The target is a Frankia protein containing a pyridoxamine 5'-phosphate oxidase N-terminal domain. The site spans helices, strands and loops, and mixes small hydrophobic residues with many charged ones.

Target sequence: MTLIPETHRDLAQNAEVAILTTLGPDGAPQTTAVGYLLDDGVFRISVSSDKQKLKNLQRTPQCSLFLLDITNVYRTVEVRGTAEVILDDDYTWAAKIAESRGRTADDIRKLTPPGEHRYSIAVTPTKVNTFG

The binder is a 117-residue nanobody that starts as: QLQLVESGGGLVQAGGSMRLSCAASGFNNIFSMGWHRQAPGKQRELVAKIVDTDTTYDDSVKGRFTISRDNTKNTVYLQMNSLKVEDTAVYYCAADIAGRDYLRRYWGQGTQVTVSS

Here is the predicted structure of the unmutated complex.
């Protein structure tokens, strides 16, 4: 069961990146582009331990994801949701996300800075707005 | 900016050899380069990729195809030996560019490789 209307499920499933907004300690937003996998209604994001967005979500789990159709920028999905942050040292989620895009867990290991750890962010939608 | 330009395709008889080249220009932060192929009626599939010095090959081309990269240029090569009719496809150069928290893939326009019996 998904909050995403049928008209925009292709965009939610297949966008190249999602725009993630998290809240910093003073409530100020931080917005970054992230890779993701939409799996059983949950948006899965892999992040290394050095990222501010991880710290933001550990403190304040409310966040949003924005998905834009790059071939028609008026066609959008905004997902408001709550994040769960889970250590992913065995790269279980990193592998699934990478493989959904034709990549491998080893690609993600090579991108992870030395001494940093992998985390999985699971965003459960609570409200979805669409346009276009 | 960003351009991937393939060259080297064409017609070859089975058992023959062919070398593809792909020159990348305007790219910053290239994570990987590689080759994919798409036969008529089939999905585009990975053939070979290179990340730094690490190479990955599809099982169907191992031992016959060799990917290499010019360290001083952003150019990748695919040496294809012992070609088979089933290797007939459009071959696409691909480059993965590292962003902050994602990889973005760019594609060339493709070059036809036709292997005749």
């Amino acid at each position: 069961m998904t909050l995403i209307p049928e008209t925009h499920r292709d965009l939610a499933q297949n966008a190249e990146v999602a725009i993630l907004t998290t809240l910093g300690p003073d409530g100020a937003p931080q917005t970054t582009a992230v890779g993701y996998l939409l799996d059983d209604g949950v948006f899965r994001i892999s992040v290394s331990s050095d990222k501010q967005k991880l710290k933001n979500l550990q403190r304040t789990p409310q966040c949003s994801l924005f998905l834009l159709d790059i071939t028609n920028v008026y066609r959008t999905v905004e997902v408001r949701g709550t994040a769960e942050v889970i250590l992913d040292d065995d790269y279980t989620w990193a592998a699934k996300i990478a493989e959904s895009r034709g990549r491998t867990a080893d690609d993600i290991r090579k991108l992870t800075p030395p001494g940093e750890h992998r985390y999985s962010i699971a965003v459960t939608p609570t409200k979805v707005n669409t346009f276009g | 900016q960003l351009q991937l330009v393939e060259s080297g395709g064409g017609l070859v008889q089975a058992g023959g050899s062919m070398r593809l080249s792909c020159a990348a220009s305007g790219f910053n932060n290239i994570f990987s380069m590689g080759w994919h192929r798409q036969a008529p009626g089939k999905q585009r599939e990975l053939v070979a990729k290179i990340v730094d010095t690490d190479t990955t090959y599809d099982d169907s081309v191992k031992g016959r195809f060799t990917i290499s990269r010019d360290n001083t240029k952003n150019t990748v090569y695919l040496q294809m030996n012992s070609l088979k009719v089933e290797d007939t496809a459009v071959y696409y150069c691909a480059a993965d560019i590292a962003g902050r928290d994602y990889l973005r893939r760019y594609w060339g326009q493709g070059t036809q490789v036709t292997v005749s019996s």

Every structure and outcome here is a computed prediction, and none comes from an experiment. Numbering runs sequentially along each chain, without an antibody scheme.

In the starting model, binder F31 in CDR1 rests against target D107, K110 and L111. Binder K49 and D54 in CDR2 form salt bridges with that same helix, while CDR3 reaches across the rest of the site. Each round alters the reference, the best design so far, which is initially the starting nanobody.

Round 1: what happens with D101L/R105F, which makes two charged CDR3 residues hydrophobic?

Result: The modelled interface deteriorates. In the reference, binder D101 lies against target V34 and K51, shares a backbone hydrogen bond with G35 and forms a salt bridge with K53. Binder R105 has a backbone hydrogen bond to target E16. The variant cannot be placed reliably, so a cost from losing the acid near two lysines is only an inference.

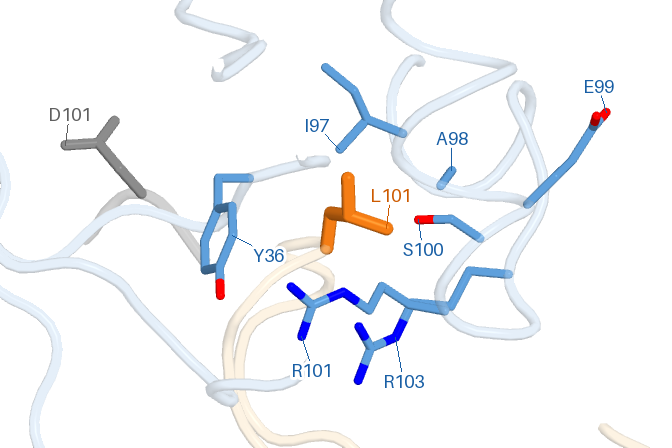
D101L, laid onto the earlier design's pose near target Y36, R101 and R103, with the old side chain gray, the new one orange and target residues blue. In every panel, a dashed line is a polar contact in that particular model; the text follows the consensus of the predictions, so the two can differ.

Round 2: how does D101Q/Y102M, also in CDR3, fare?

Result: The modelled interface deteriorates, and no dependable pose emerges. Glutamine stays polar but lacks the charge that pairs with target K53, while methionine replaces a ring resting on target V17 and A33. Either loss could matter.

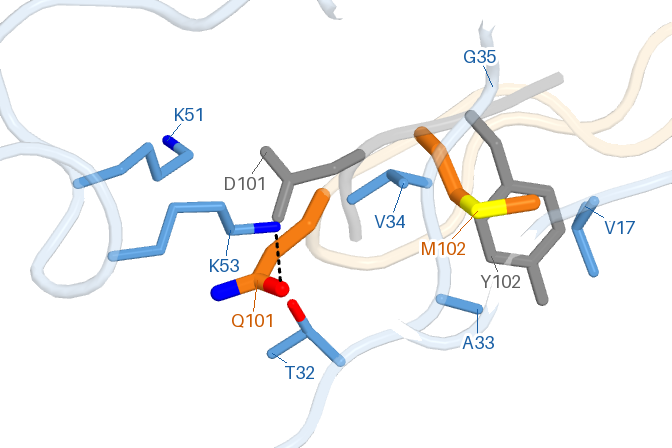
D101Q/Y102M beside target V17, A33, V34, K51 and K53.

Round 3: what do aromatic rings in CDR2 and CDR3 do in K49Y/D96W?

Result: The pair makes the modelled interface deteriorate. It removes the charges behind two salt bridges, binder K49 to target D107 and binder D96 to target R103. The bulky rings may also fit poorly, but their placement is uncertain.

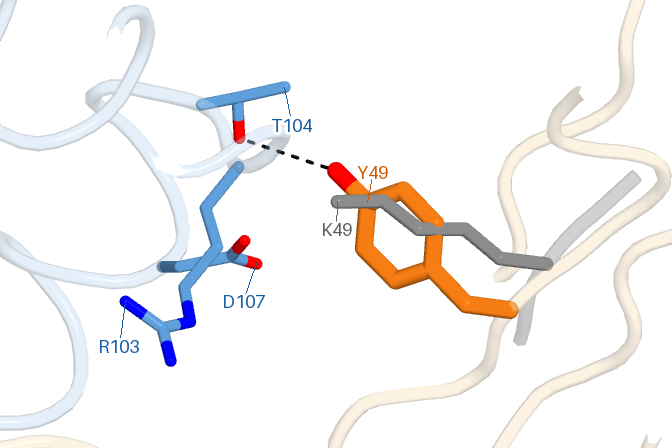
K49Y near target R103, T104 and D107.

Round 4: what follows when R100E/R105M replaces two CDR3 arginines?

Result: The modelled interface improves, and both changes enter the reference. Binder R100 only grazes target K51, whereas E100 lies against it and forms a salt bridge with K53. Binder D101 gives up its own bridge to that lysine and gains a hydrogen bond to the backbone of target S48. Binder M105 makes little contact, but removes a positive charge close to target R103. Both changes plausibly suit this basic surface, though their shares cannot be separated.

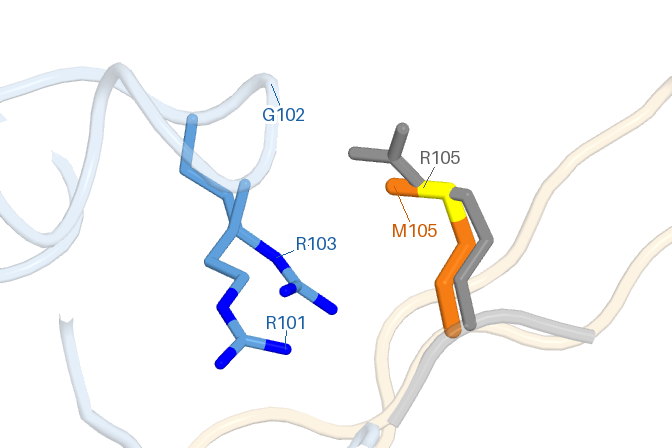
R105M near target R101, G102 and R103.

Round 5: what comes of D54S/L103F, in CDR2 and CDR3?

Result: The modelled interface deteriorates, leaving no trustworthy pose. Serine cannot keep the salt bridge from binder D54 to target K110. Phenylalanine enlarges binder L103, which sits against target R103 and L111 and has a backbone hydrogen bond to that arginine. Neither change can be singled out.

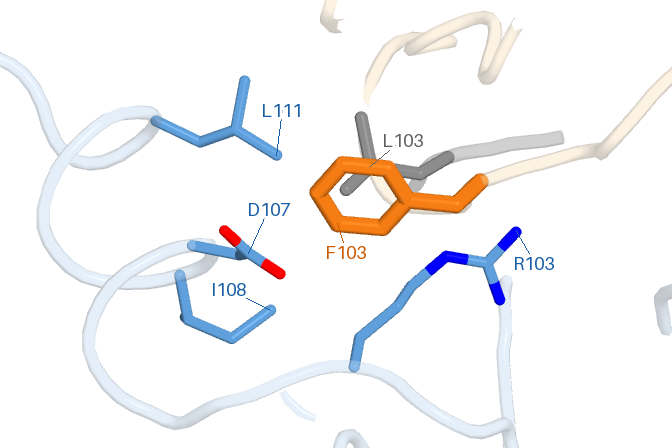
L103F among target R103, D107, I108 and L111.

Round 6: what if E100K/R104E reverses two CDR3 charges?

Result: The modelled interface deteriorates sharply. Lysine replaces the acid beside target K51 and K53, and glutamate replaces an arginine touching target E16. Repulsion at both spots is a reasonable guess, although there is no reliable structure to check.

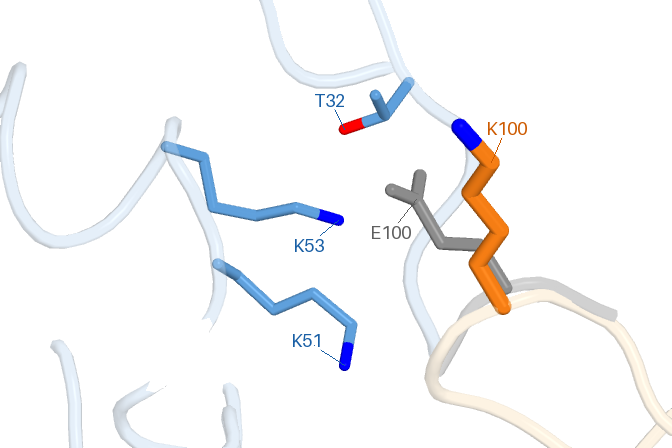
E100K near target T32, K51 and K53.

Round 7: how does CDR3 respond to two valines, Y102V/R104V?

Result: The modelled interface improves greatly, and this variant becomes the reference. Binder V102 contacts target V34, where the tyrosine touches V17 and A33. Binder V104 keeps the contact with target E16, and binder E100 switches its salt bridge from target K53 to K51. Compact, branched side chains may help the loop settle, but these modest shifts do not fully explain so large a gain.

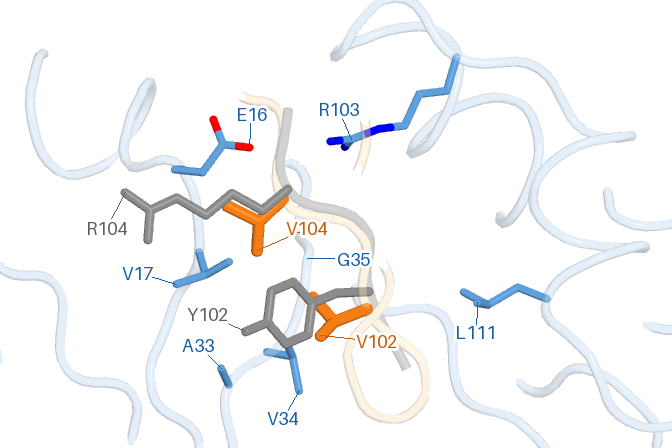
Y102V/R104V with target E16, V17, A33 and V34.

Round 8: what is the effect of larger CDR3 side chains in A98M/V104H?

Result: The modelled interface deteriorates markedly. Binder M98 presses on target L111, which alanine hardly reaches, and binder H104 adds a hydrogen bond to target E16. The salt bridge from binder E100 moves back to target K53. The added contacts do not explain the loss, and show that touching more of the target need not help.

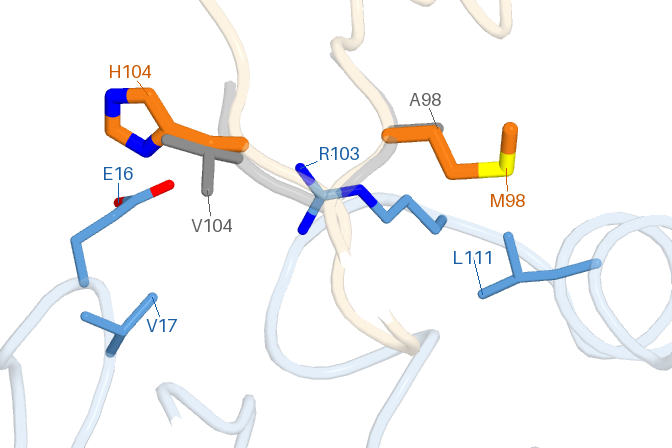
A98M/V104H near target E16, V17, R103 and L111.

Round 9: what about the hydrophobic exchanges L103F/M105L in CDR3?

Result: A large deterioration of the modelled interface follows, with the pose unresolved. In the current reference, binder L103 and M105 make backbone hydrogen bonds to target R103 and E16, respectively. New side chain shapes might together disturb this stretch of backbone, even though both remain hydrophobic.

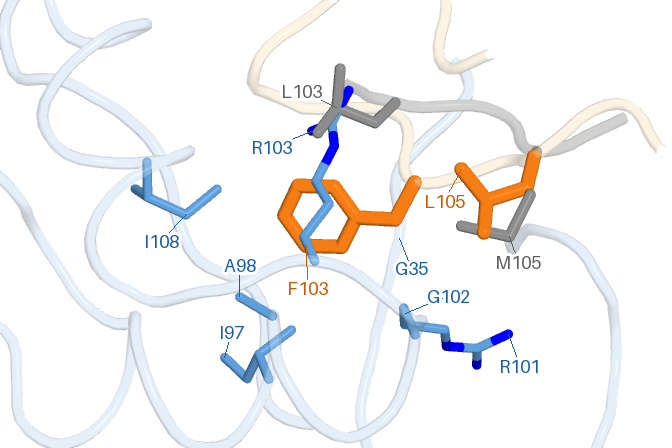
L103F/M105L near target R101, G102, R103 and I108.

Round 10: what happens when D96K/D101T replaces two CDR3 aspartates?

Result: The modelled interface deteriorates severely. In the reference, binder D96 pairs with target R103, while binder D101 now bridges to target R118, touches K51 and hydrogen bonds to the S48 backbone. The variant has no credible pose. Removing two acids and adding a lysine probably mismatches these positive partners.

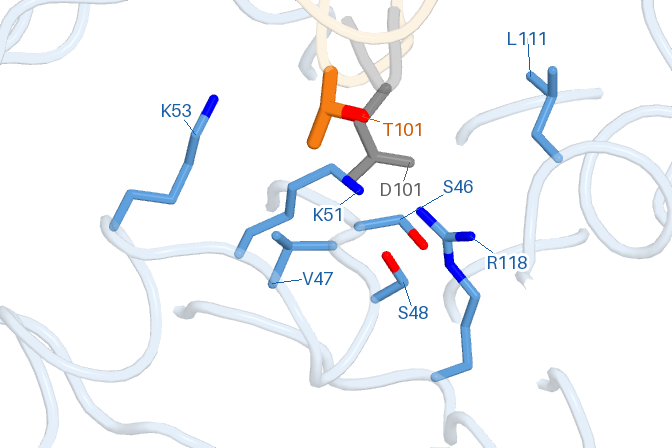
D101T among target S48, K51, K53 and R118.

Round 11: where does D54L/L103G, in CDR2 and CDR3, lead?

Result: The modelled interface deteriorates greatly, and the binder's position becomes uncertain. Leucine cannot form the salt bridge to target K110, and glycine has no side chain to lay against target R103 and L111. Glycine may also loosen the loop.

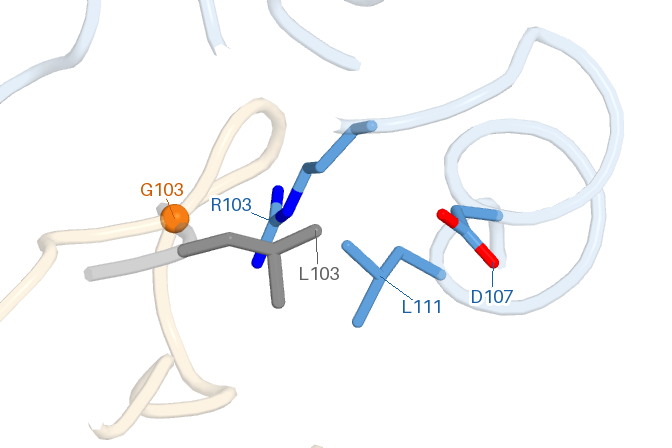
L103G near target R103, D107 and L111.

Round 12: how do two CDR3 aromatics, E100Y/M105F, fare?

Result: With these, the modelled interface deteriorates steeply. Binder Y100 contacts target T32 in place of the packing and salt bridge with K51. Binder F105 leans on target G102 and R103 without the backbone hydrogen bond to E16, and binder D101 gains contact with target V47. The new packing apparently fails to repay the lost polar bonds.

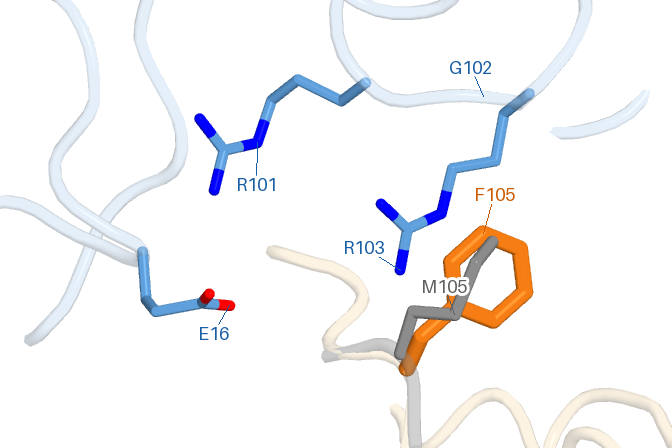
M105F beside target E16, R101, G102 and R103.

Round 13: what if D101E/V104L adds one carbon to each of two CDR3 side chains?

Result: The modelled interface deteriorates by a wide margin. Binder E101 keeps its links to target S48 and R118, and adds hydrogen bonds with G35 and S48, packing with V47 and a salt bridge with K51. Binder L104 still touches target E16. However, binder E100 shifts its bridge to target K53, and binder M105 loses its backbone bond to target E16. The longer side chains may gain locally while displacing their neighbours.

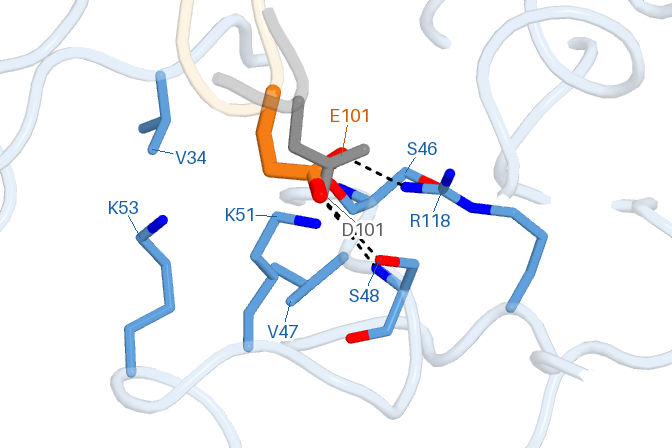
D101E among target V47, S48, K51 and R118.

Round 14: what does V102Y/M105I do, restoring the CDR3 tyrosine alongside a new isoleucine?

Result: The modelled interface is about unchanged, and the reference stays. Binder Y102 covers target V17 and A33 as well as V34. Binder I105 only brushes target E16 and R103, lacking the backbone bond, and binder E100 loses its bridge to target K51. Gains and losses may cancel, and valine at binder position 102 appears not to be essential.

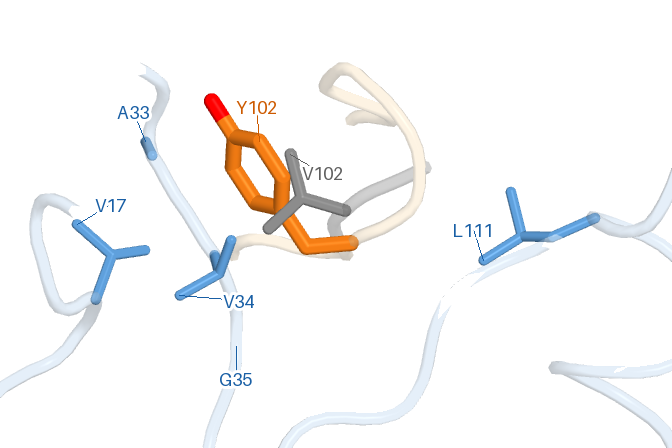
V102Y beside target V17, A33 and V34.

Round 15: what comes of K49S/D54Y, both in CDR2?

Result: The modelled interface deteriorates heavily, with no convincing placement of the binder. In the reference, binder K49 and D54 meet opposite charges at target D107 and K110, about one helical turn apart. Hydroxyl groups cannot reproduce those salt bridges, which probably help position CDR2.

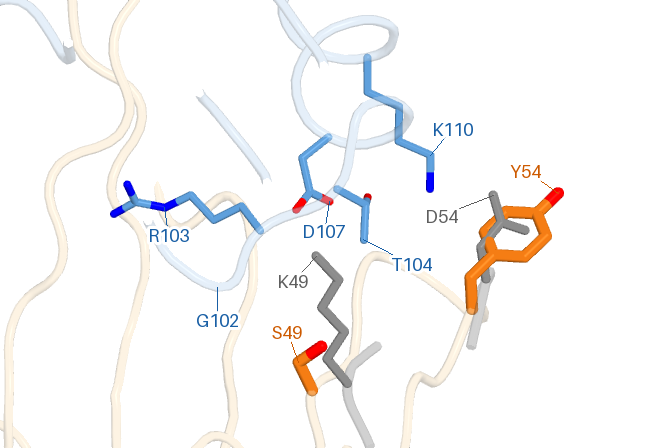
K49S/D54Y near target R103, D107 and K110.

Round 16: how does CDR3 take a ring and an acid, V102F/M105D?

Result: The modelled interface deteriorates strongly. Binder F102 reaches target V17, A33 and V34, much as tyrosine does in round 14. Binder D105 loses the backbone bond to target E16 and puts a negative charge beside it, while binder E100 trades target K51 for K53. Repulsion from the aspartate seems the likelier cause, though it is not tested alone.

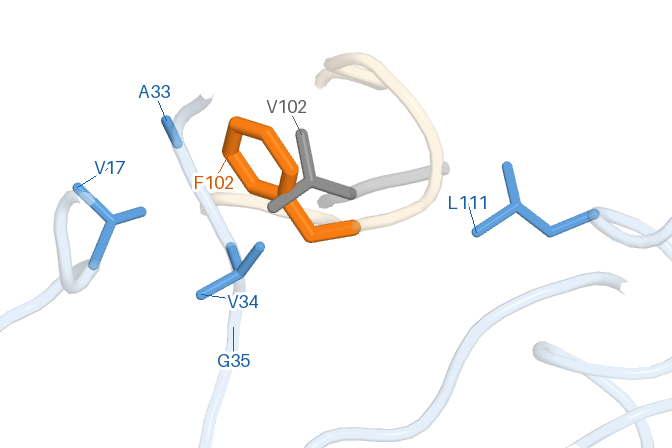
V102F beside target V17, A33 and V34.

Round 17: what happens with neutral polar residues in CDR3, D96Q/V102T?

Result: There is a large deterioration in the modelled interface, and the pose is undetermined. Glutamine removes the charge that pairs with target R103. Threonine keeps the shape of valine but brings a hydroxyl to a hydrophobic contact with target V34. Both could contribute.

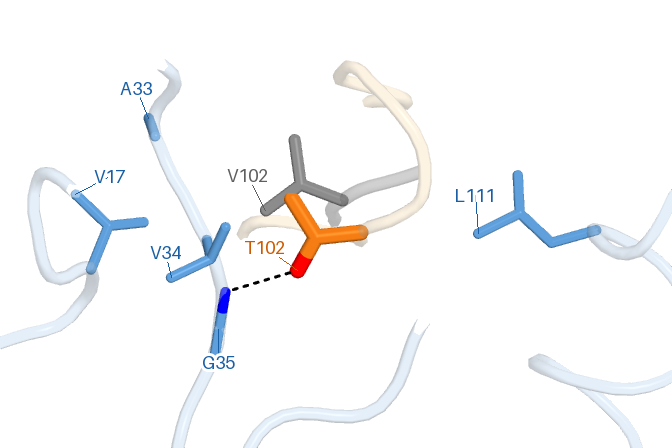
V102T near target V17, A33, V34 and G35.

Round 18: what is the effect of adjacent CDR3 rings, V102Y/L103F?

Result: The modelled interface holds roughly level, so the reference is kept. Binder Y102 adds target V17 and A33 to its V34 contact. Binder F103 lies against target R103, D107, I108 and L111, but lacks leucine's backbone hydrogen bond. Phenylalanine can therefore fit here, suggesting that the losses in rounds 5 and 9 depend on the accompanying changes or the surrounding loop.

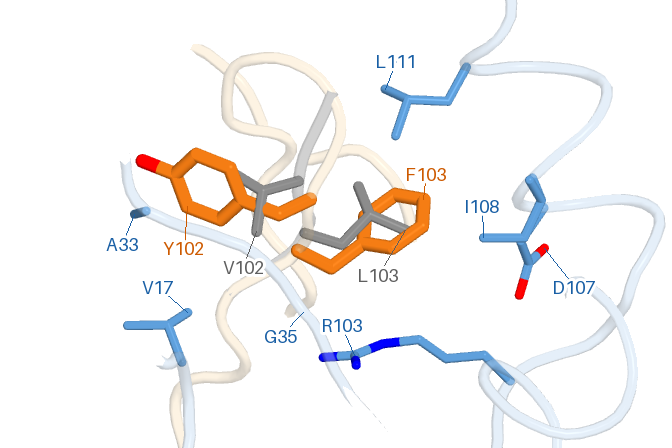
V102Y/L103F with target V17, A33, R103, D107, I108 and L111.

Which design is best overall?

It is the round 7 design, carrying R100E/Y102V/R104V/R105M. Its modelled interface improves greatly on the start, and is predicted with moderate confidence.

Final sequence: QLQLVESGGGLVQAGGSMRLSCAASGFNNIFSMGWHRQAPGKQRELVAKIVDTDTTYDDSVKGRFTISRDNTKNTVYLQMNSLKVEDTAVYYCAADIAGEDVLVMYWGQGTQVTVSS

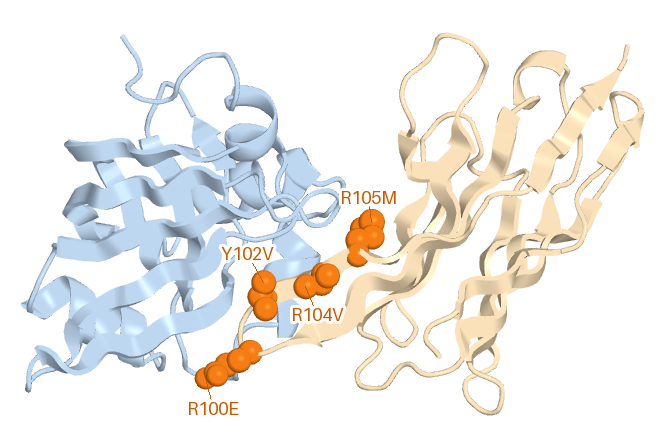
The whole final complex, with the target pale blue, the binder pale orange and the side chains that differ from the start as orange spheres.

What does this target want from a binder?

The predictions favor matched charges. In CDR3, binder D96, E100 and D101 meet target R103, K51 and R118, respectively, and in CDR2, binder K49 and D54 meet target D107 and K110. Every variant that removes one of these charges fares worse, although changes always come in pairs, so each individual role is inferred.

Around these charges, the predictions favor hydrophobic side chains: binder F31 and V51 against target K110, binder L103 against target R103 and L111, binder V102 on target V34, and a compact binder V104 by target E16. An uncharged methionine suits binder position 105, with its backbone bond to target E16. Tyrosine at binder position 102 is tolerated alongside F103 or I105, without clear gain.

The models disfavor designs that place like charges together, as at binder positions 100 and 105, or that enlarge binder V104 together with A98 or D101. Extra contacts alone are a poor guide here, since several variants gain them while the modelled interface deteriorates.